# Editing a nanobody against a lasso peptide biosynthesis protein

The starting design is a nanobody modelled against the lasso peptide biosynthesis B2 protein from Actinomycetes. All structures and outcomes here are computed, and none has been tested experimentally.

Target: MIAVGAARLLSGLKPVKVCAVLAFLRRGARPATEGQVLDARRAIVSASLRCAGLACLQRSLAVALLCRSRGVWPTWCTGVRTSPFDAHAWVEVAGKPVGEPYPADHYRKILTVPPLSEDR

Starting design: EVQLVESGGGLVQPGGSLTLSCAASGSTFSDLSLAWYRQAPGKKRELVAGINFLDYIKYMDSVKGRFTISRDNAKNSVYLQMNSLRAEDTAVYYCAATDSSGPPTQYWGQGTLVTVSS

Structure prediction before any mutation:
Amino acid sequence: MIAVGAARLLSGLKPVKVCAVLAFLRRGARPATEGQVLDARRAIVSASLRCAGLACLQRSLAVALLCRSRGVWPTWCTGVRTSPFDAHAWVEVAGKPVGEPYPADHYRKILTVPPLSEDR
Amino acid sequence: EVQLVESGGGLVQPGGSLTLSCAASGSTFSDLSLAWYRQAPGKKRELVAGINFLDYIKYMDSVKGRFTISRDNAKNSVYLQMNSLRAEDTAVYYCAATDSSGPPTQYWGQGTLVTVSS
Repeated sequence: MIAVGAARLLSGLKPVKVCAVLAFLRRGARPATEGQVLDARRAIVSASLRCAGLACLQRSLAVALLCRSRGVWPTWCTGVRTSPFDAHAWVEVAGKPVGEPYPADHYRKILTVPPLSEDR
Repeated sequence: EVQLVESGGGLVQPGGSLTLSCAASGSTFSDLSLAWYRQAPGKKRELVAGINFLDYIKYMDSVKGRFTISRDNAKNSVYLQMNSLRAEDTAVYYCAATDSSGPPTQYWGQGTLVTVSS
């Protein structure tokens, strides 16, 4: 619930400011594993169903924030397409989208916030 | 469900200007990717300009420098300022919105006719 609320507030900022906030928040976190991100995503999706759902931007932010509260950070990604014209926000581990039906190159990335260090 | 209503179409002389407007209702507007498409008789519908929920903007090459897309989230509206109009810009212009939160869903307005003629 707290991560969902924080994500809704962040999504109201311009994308560049969202990136700046996330770049600050990732400090001190280890890279997340795929399992950690999947667990966080499941929790966020379950919570969002009780609260009328989340747009992909809000969901991706909530997953990243929940991971941060657990001491880890995934790669947060945004991307665009032109056929059809749309955008998407998601999270990756080691270049692999987590919980998405599409491969990593389905969208052209425009803003990303990766972890600052490699998982050891 | 998203409903889209276009306005601003009409007859204009070559070199003239028009502003198209599209008002959206029924969903959180700031979460939508918005675009203007056009279709001339006998031609395929084509993307004219888009502005997504990340404020990324794209124009088709033939309209760059003449058309400007913008959005106003407070008014739930997207606009297309069309300057230096040419006969080839004559078409029905459609507002479209894409919601990618769940399965991608695209919504369309009814269209507004723009005729550029002497």

Numbering is sequential along each chain. The binder's CDR2 lies across the target's strands, with binder Phe53 against target Cys56, Ala87 and His88, and binder Tyr56 hydrogen bonded to target Arg108. Target Phe85, on a loop, meets CDR1, CDR2 and framework Leu47, while CDR3 reaches target Ala55 and Asp86.

Each design edits the parent, meaning the best binder so far. Edited residues always belong to the binder.

## Design 1

Problem: Ser33 in CDR1 rests against target Phe85 and Asp86, while Asp55 in CDR2 has no steady contact. What happens when both change to Gly?

Solution: Predicted affinity is far lower, and the binder cannot be placed confidently. Two glycines may make the loops too flexible.

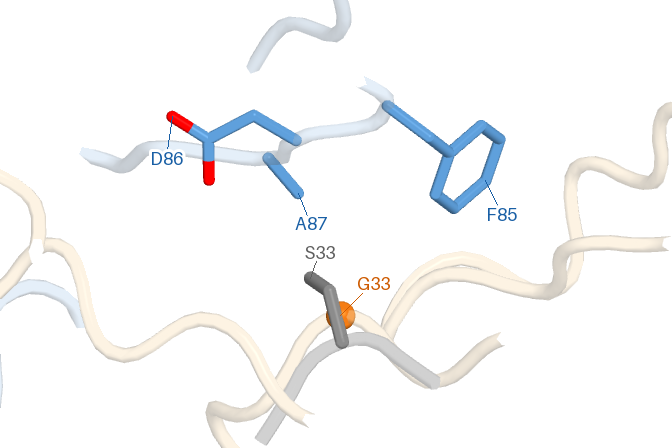
Ser33 to Gly beside target Phe85, Asp86 and Ala87, with the old side chain gray, the new orange and the target blue. The close-ups each come from a single predicted structure, whose polar contacts are dashed; the text goes by what most predictions agree on, which may be fewer bonds.

## Design 2

Problem: In CDR2, Asn52 touches target Phe85 and Ala87, and Lys58 touches target Thr82. How do Asn52 to Thr and Lys58 to Ile fare?

Solution: The pair is predicted to improve binding, and this design becomes the parent. Thr52 keeps the same partners, while Ile58 shifts to target Phe85. Less polar side chains plausibly suit that ring, though neither edit is tested alone.

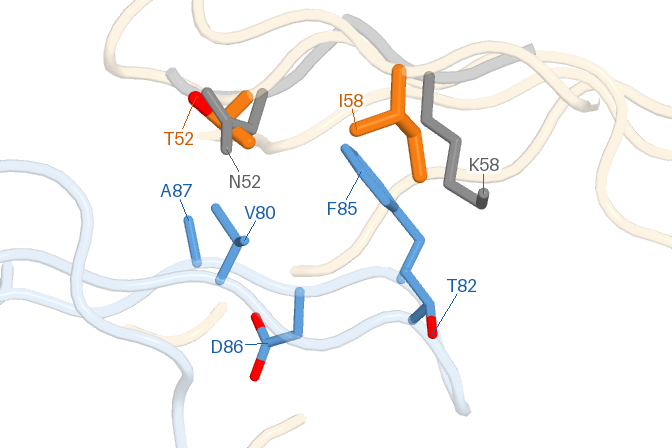
Asn52 to Thr and Lys58 to Ile near target Thr82, Phe85 and Ala87.

## Design 3

Problem: Asp31 in CDR1 contacts target Ala55, and Gln106 in CDR3 grazes target Pro84 and Phe85. What follows from Asp31 to Leu with Gln106 to Arg?

Solution: Predicted affinity is about the same, so the parent stays. Leu31 still meets target Ala55 and Arg106 settles against target Pro84, but binder Ser100 loses its hydrogen bond to target Asp86. Gains and losses may cancel.

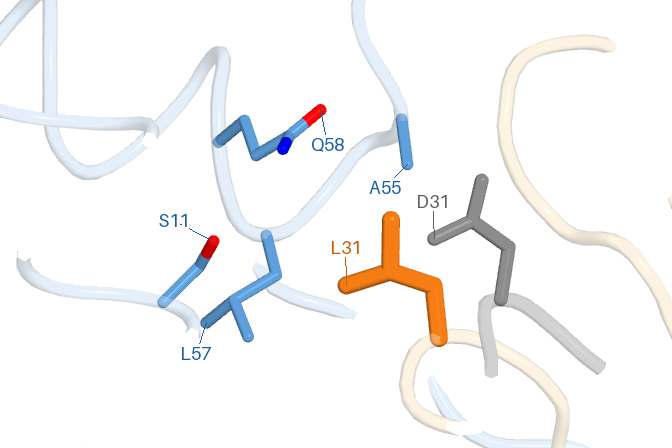
Asp31 to Leu near target Ala55, Leu57 and Gln58.

## Design 4

Problem: Binder Leu54 in CDR2 lies against target Pro15, Leu57 and Thr78, and Gln106 skims target Pro84 and Phe85. What do Leu54 to Ile and Gln106 to Arg do?

Solution: The design is about as likely to bind, by the model. Ile54 retains only target Thr78, and Arg106 remains peripheral. The contacts do not explain why reduced packing costs so little.

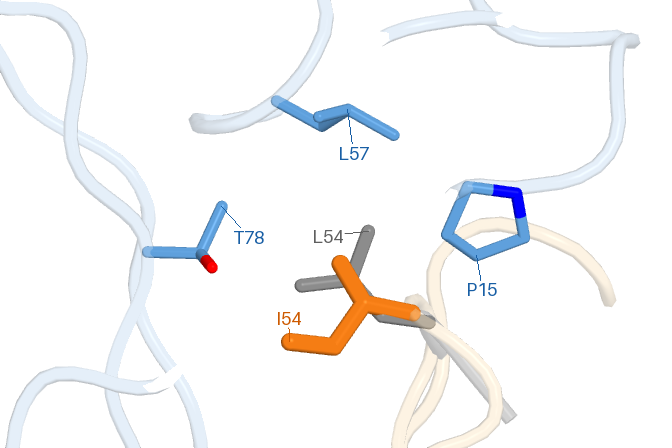
Binder Leu54 to Ile with target Pro15, Leu57 and Thr78.

## Design 5

Problem: Asp31 touches target Ala55, and Ile58 touches target Phe85. What is the effect of Asp31 to Ser with Ile58 to Lys?

Solution: These edits are expected to hurt. Lys58 reaches target Thr82 and Phe85, but Ser31 has no steady partner. Binder Phe53 also leaves target His88, and binder Ser100 loses a hydrogen bond to the backbone of target Ala87. These losses may matter more than the lysine itself.

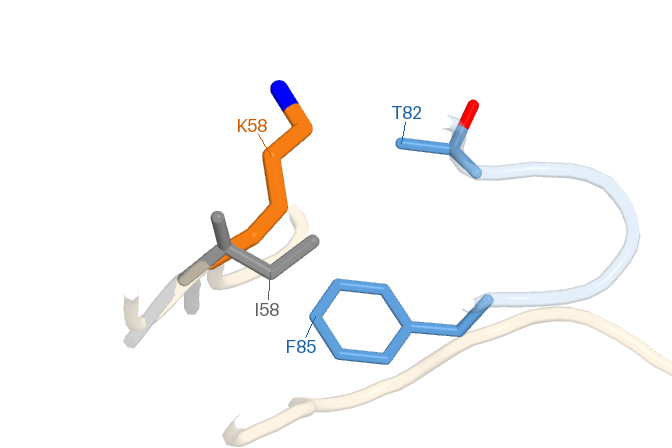
Ile58 to Lys beside target Thr82 and Phe85.

## Design 6

Problem: Ile51 in CDR2 hardly reaches target Phe85, and the backbone of Ser101 in CDR3 hydrogen bonds to target Arg59. How do Ile51 to Arg and Ser101 to Tyr compare with the parent?

Solution: Predicted binding is essentially unchanged. Tyr101 covers target Leu54 and Ala55, and binder Ser100 trades its bond to target Asp86 for a backbone bond with target Cys56. Packing lost at target Pro15 and Phe85 may offset the ring's contribution.

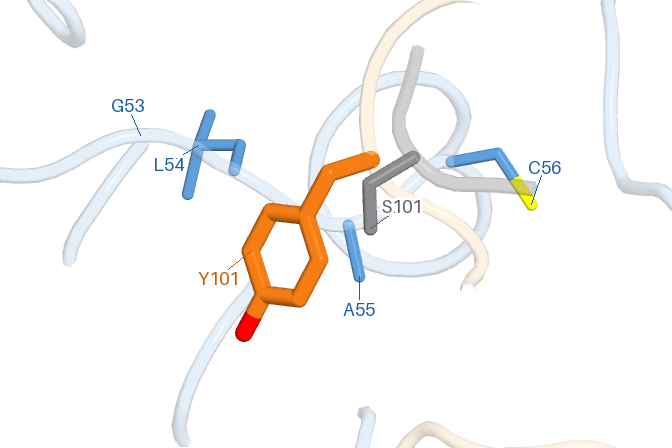
Ser101 to Tyr near target Leu54, Ala55 and Cys56.

## Design 7

Problem: Thr28 in CDR1 has no stable contact, and Gln106 only brushes target Pro84 and Phe85. What comes of Thr28 to Ile with Gln106 to Arg?

Solution: Predicted affinity holds level. Ile28 meets target Arg50, which also forms a salt bridge with binder Asp31, and Arg106 hydrogen bonds to the backbone of target Phe85. However, binder Ser100 loses its bonds to target Asp86 and Ala87, perhaps cancelling the gains.

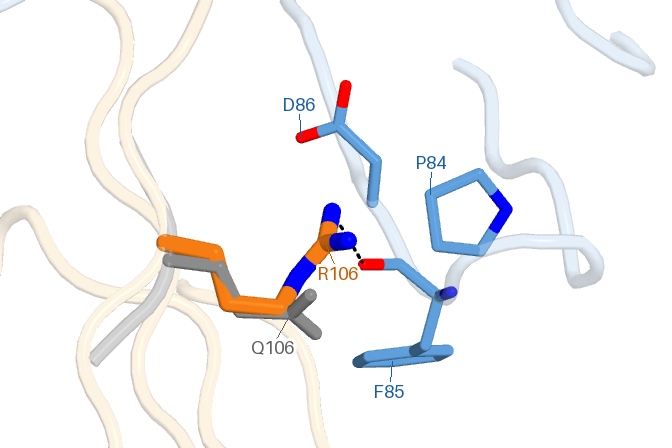
Gln106 to Arg beside target Pro84, Phe85 and Asp86.

## Design 8

Problem: Asp31 touches target Ala55, Ile58 touches target Phe85, Ser101 bonds to target Arg59, and Gln106 is peripheral. What happens with Asp31 to Leu, Ile58 to Lys, Ser101 to Phe and Gln106 to Arg?

Solution: This is a better predicted binder, and all four edits carry forward. Phe101 lies on target Leu54 and Ala55, Leu31 meets the same alanine, Lys58 returns to target Thr82, and Arg106 stays marginal. Binder Ser100 gains a backbone hydrogen bond with target Cys56. Covering this target loop with two hydrophobic side chains may help, although no single edit can be credited.

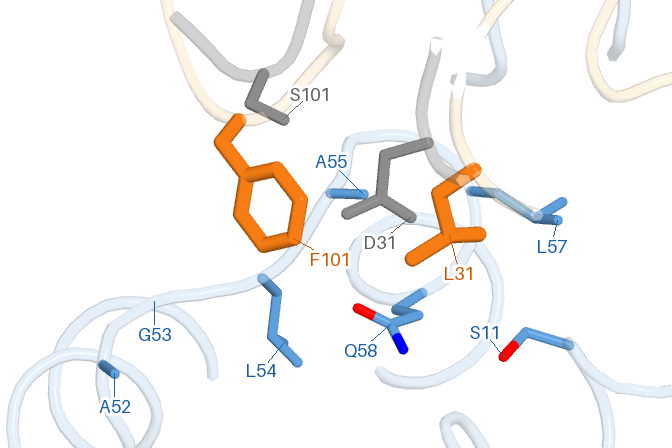
Ser101 to Phe and Asp31 to Leu around target Leu54, Ala55 and Leu57.

## Design 9

Problem: Leu31 meets target Ala55, and Ser33 grazes target Asp86 and Ala87. Tyr56 contacts target Val80, Phe85 and Arg108, and Ser100 bonds to target Cys56. What do Leu31 to Tyr, Ser33 to Phe, Tyr56 to Gln and Ser100 to Ile do?

Solution: The design is much less likely to bind, by the model, which finds no reliable pose. Crowding at the former serines or loss of the Tyr56 ring could be responsible.

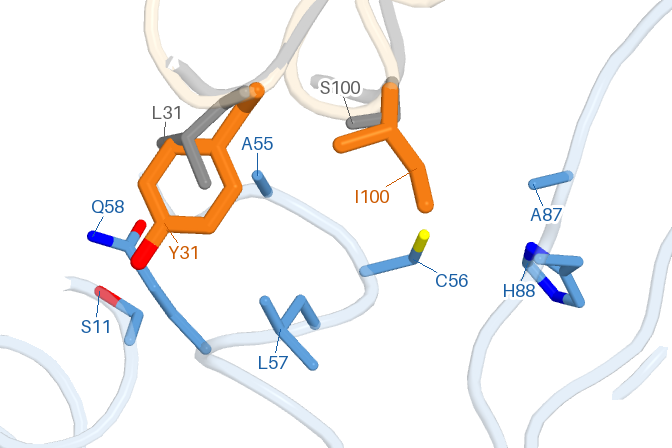
Leu31 to Tyr and Ser100 to Ile, laid onto the parent's pose, near target Ala55, Cys56 and His88.

## Design 10

Problem: Leu31 rests on target Ala55, and binder Leu54 on target Thr78, Ala87 and Ile110. How do Leu31 to Asp and Leu54 to Phe fare?

Solution: Predicted affinity scarcely moves, and the parent stays. Asp31 keeps the alanine contact, while Phe54 adds target Pro15, Gly79, Val80 and Leu111. This largely nonpolar patch seems to accept a ring, though the accompanying edit could mask a benefit.

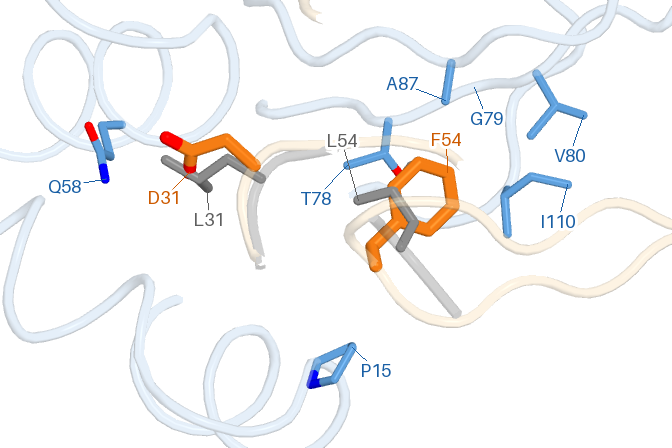
Binder Leu54 to Phe and Leu31 to Asp with target Pro15, Gln58, Val80 and Ile110.

## Design 11

Problem: Leu34 in CDR1 scarcely touches target Phe85, and Thr98 in CDR3 lightly meets target Phe85 and Asp86. What follows from Leu34 to Trp with Thr98 to Phe?

Solution: The pair is predicted to impair binding greatly. Neither ring gains substantial contact, binder Ser100 loses its bond with target Cys56, and binder Leu54 leaves target Ile110. Position 34 usually faces a nanobody's core, so changing it may disturb loop support.

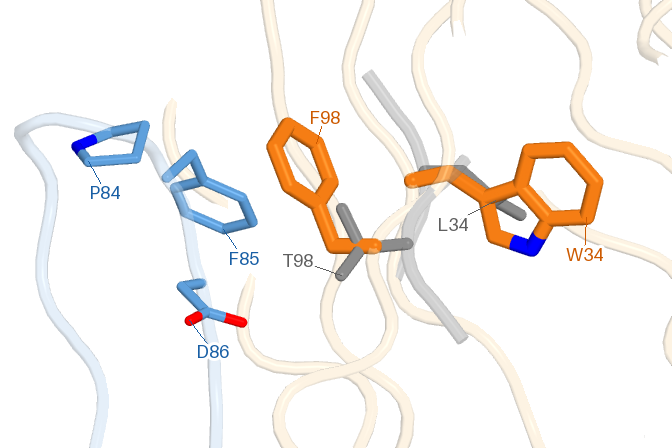
Thr98 to Phe and Leu34 to Trp near target Pro84, Phe85 and Asp86.

## Design 12

Problem: Gly50 in CDR2 just reaches target Phe85, and Ser100 sits against target Cys56, bonded backbone to backbone. What happens when both change to Leu?

Solution: Predicted affinity is much lower, with no dependable placement on the target. One or both positions probably lack room for a larger side chain.

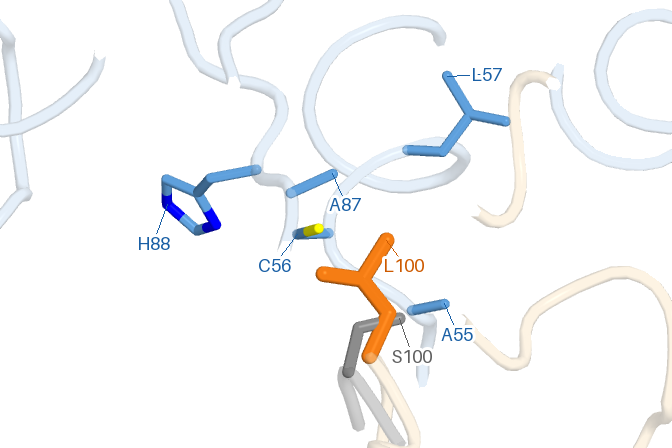
Ser100 to Leu, laid onto the parent's pose, near target Cys56, Ala87 and His88.

## Design 13

Problem: Leu31 and Phe101 cover the loop around target Ala55, Thr52 meets target Phe85 and Ala87, and Lys58 meets target Thr82. What results from Leu31 to Asp, Thr52 to Asn, Lys58 to Tyr and Phe101 to Ser?

Solution: This is a far poorer predicted binder. Asn52 keeps both partners and Tyr58 adds target Phe85, but Asp31 only grazes target Ala55 and Ser101 misses target Leu54. The backbone bond to target Cys56 also disappears, suggesting that a looser hold on that loop contributes.

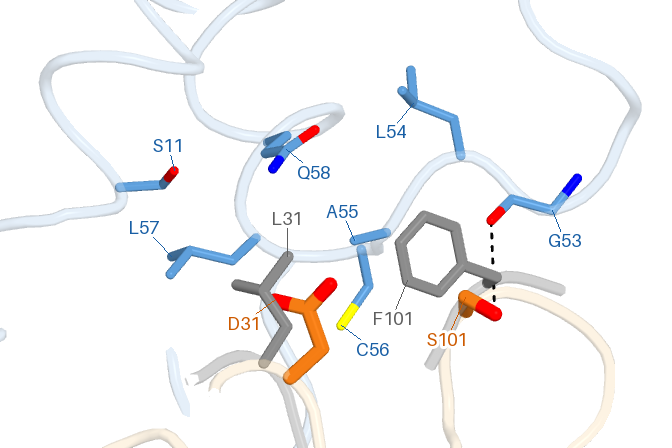
Phe101 to Ser and Leu31 to Asp around target Leu54, Ala55 and Cys56.

## Design 14

Problem: Leu34 and Thr98 both skim target Phe85, and the threonine also skims target Asp86. What do Leu34 to Val and Thr98 to Ile do?

Solution: They are expected to hurt badly. Val34 stays marginal and Ile98 presses against target Asp86, so the contacts explain little. Altered core packing or a nonpolar group beside a carboxylate might be the cause.

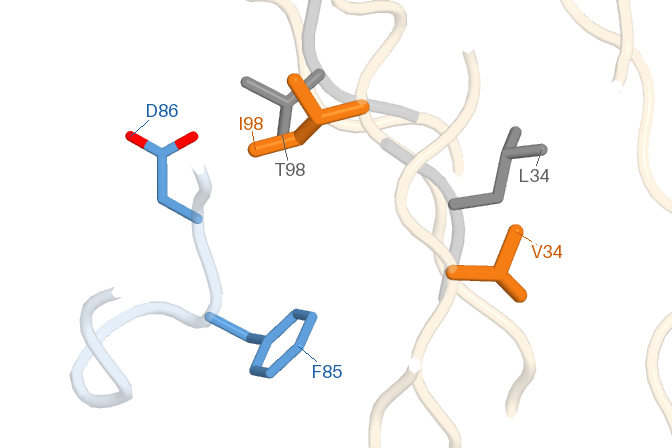
Thr98 to Ile and Leu34 to Val beside target Phe85 and Asp86.

## Design 15

Problem: Ile51 brushes target Phe85, and binder Leu54 contacts target Thr78, Ala87 and Ile110. How do Ile51 to Val and Leu54 to Ile fare?

Solution: Predicted affinity is higher, making this the parent. Val51 remains marginal, Ile54 adds target Pro15 and Val80, and binder Leu31 gains target Leu57. A closer hydrophobic fit is plausible. Since Design 4 included Ile54 without a gain, any benefit may depend on Val51 or the intervening edits.

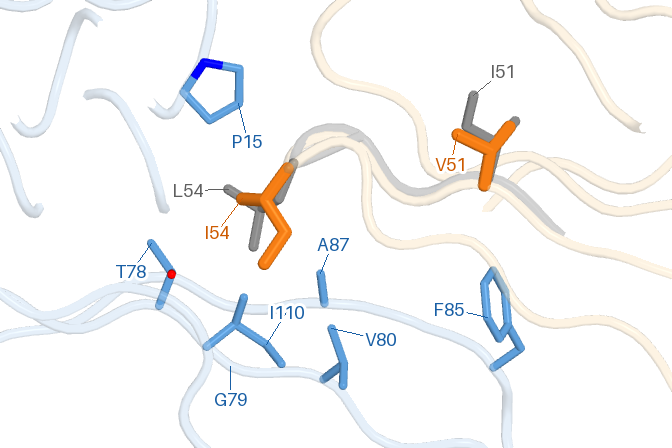
Binder Leu54 to Ile and Ile51 to Val with target Pro15, Val80, Phe85 and Ile110.

## Design 16

Problem: Thr52 touches target Phe85 and Ala87, and Ile54 sits among target Pro15, Thr78, Val80, Ala87 and Ile110. What comes of Thr52 to Asn with Ile54 to Leu?

Solution: Binding is far less likely, by the model, and no convincing pose emerges. Earlier parents accommodated leucine, which casts suspicion on Asn52. Yet the starting design has both residues, so context apparently matters.

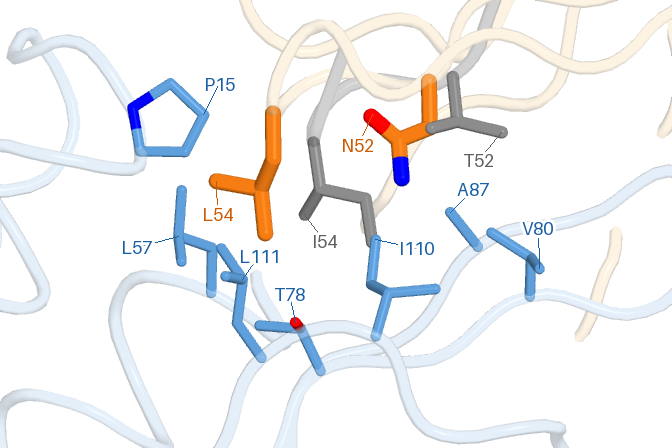
Ile54 to Leu and Thr52 to Asn near target Pro15, Thr78, Val80 and Ala87.

## Design 17

Problem: Ser33 lightly contacts target Asp86 and Ala87, as Arg106 does target Pro84 and Phe85. What is the effect of Ser33 to Phe with Arg106 to Thr?

Solution: The edits are predicted to impair binding severely, leaving the pose uncertain. As in Design 9, a ring at position 33 may crowd the interface, though neither design isolates it.

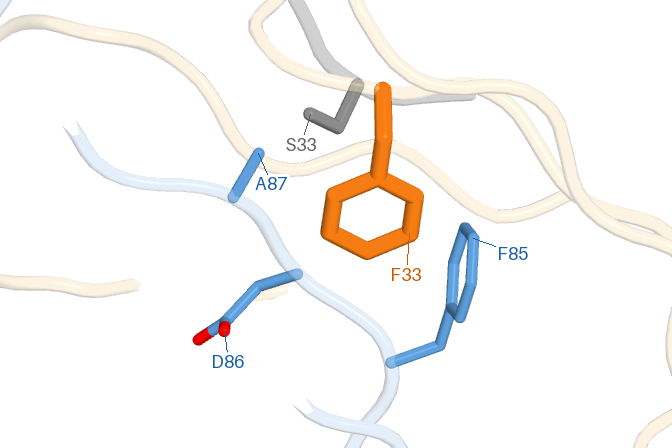
Ser33 to Phe beside target Phe85, Asp86 and Ala87.

## Design 18

Problem: Gly50 and Arg106 graze target Phe85, Tyr56 lies on target Val80, Phe85 and Ile110 and bonds to target Arg108, and Lys58 touches target Thr82. What happens with Gly50 to Phe, Tyr56 to Gln, Lys58 to Thr and Arg106 to Met?

Solution: The result is a much poorer predicted binder without a trustworthy pose. Bulk at position 50 and loss of the tyrosine are plausible causes, echoing Designs 12 and 9.

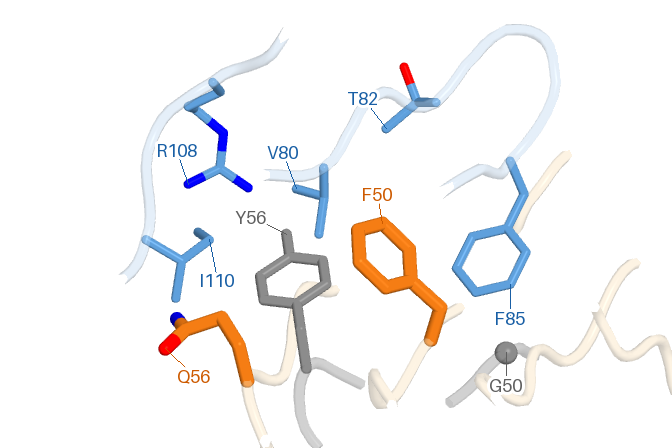
Tyr56 to Gln and Gly50 to Phe near target Val80, Phe85, Arg108 and Ile110.

## What this target wants

Design 15 is the best overall, with far higher predicted affinity than the start. It carries Asp31 to Leu, Ile51 to Val, Asn52 to Thr, Leu54 to Ile, Ser101 to Phe and Gln106 to Arg.

Final design: EVQLVESGGGLVQPGGSLTLSCAASGSTFSLLSLAWYRQAPGKKRELVAGVTFIDYIKYMDSVKGRFTISRDNAKNSVYLQMNSLRAEDTAVYYCAATDSFGPPTRYWGQGTLVTVSS

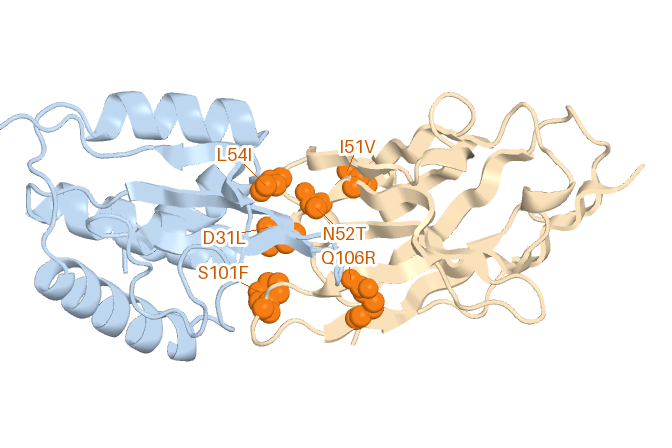
The final complex, with the target pale blue, the binder pale orange and side chains that differ from the start as orange spheres.

The predictions favor a largely hydrophobic CDR2 face. Compact Thr52 meets target Phe85 and Ala87, aromatic Phe53 meets target Cys56, Leu57 and His88, and branched Ile54 fills the patch around target Thr78. Binder Tyr56 supplies both a ring for packing and a hydrogen bond to target Arg108.

They also favor nonpolar side chains at binder positions 31 and 101 over target Leu54, Ala55 and Leu57, with a small Ser100 whose backbone can pair with target Cys56. Binder positions 51, 58 and 106 appear more tolerant.

The predictions argue against bulk at binder positions 33, 50 and 100, glycines at 33 and 55 together, and replacing Tyr56 or the Leu34 and Thr98 pair. Because every design combines edits, these preferences remain inferences.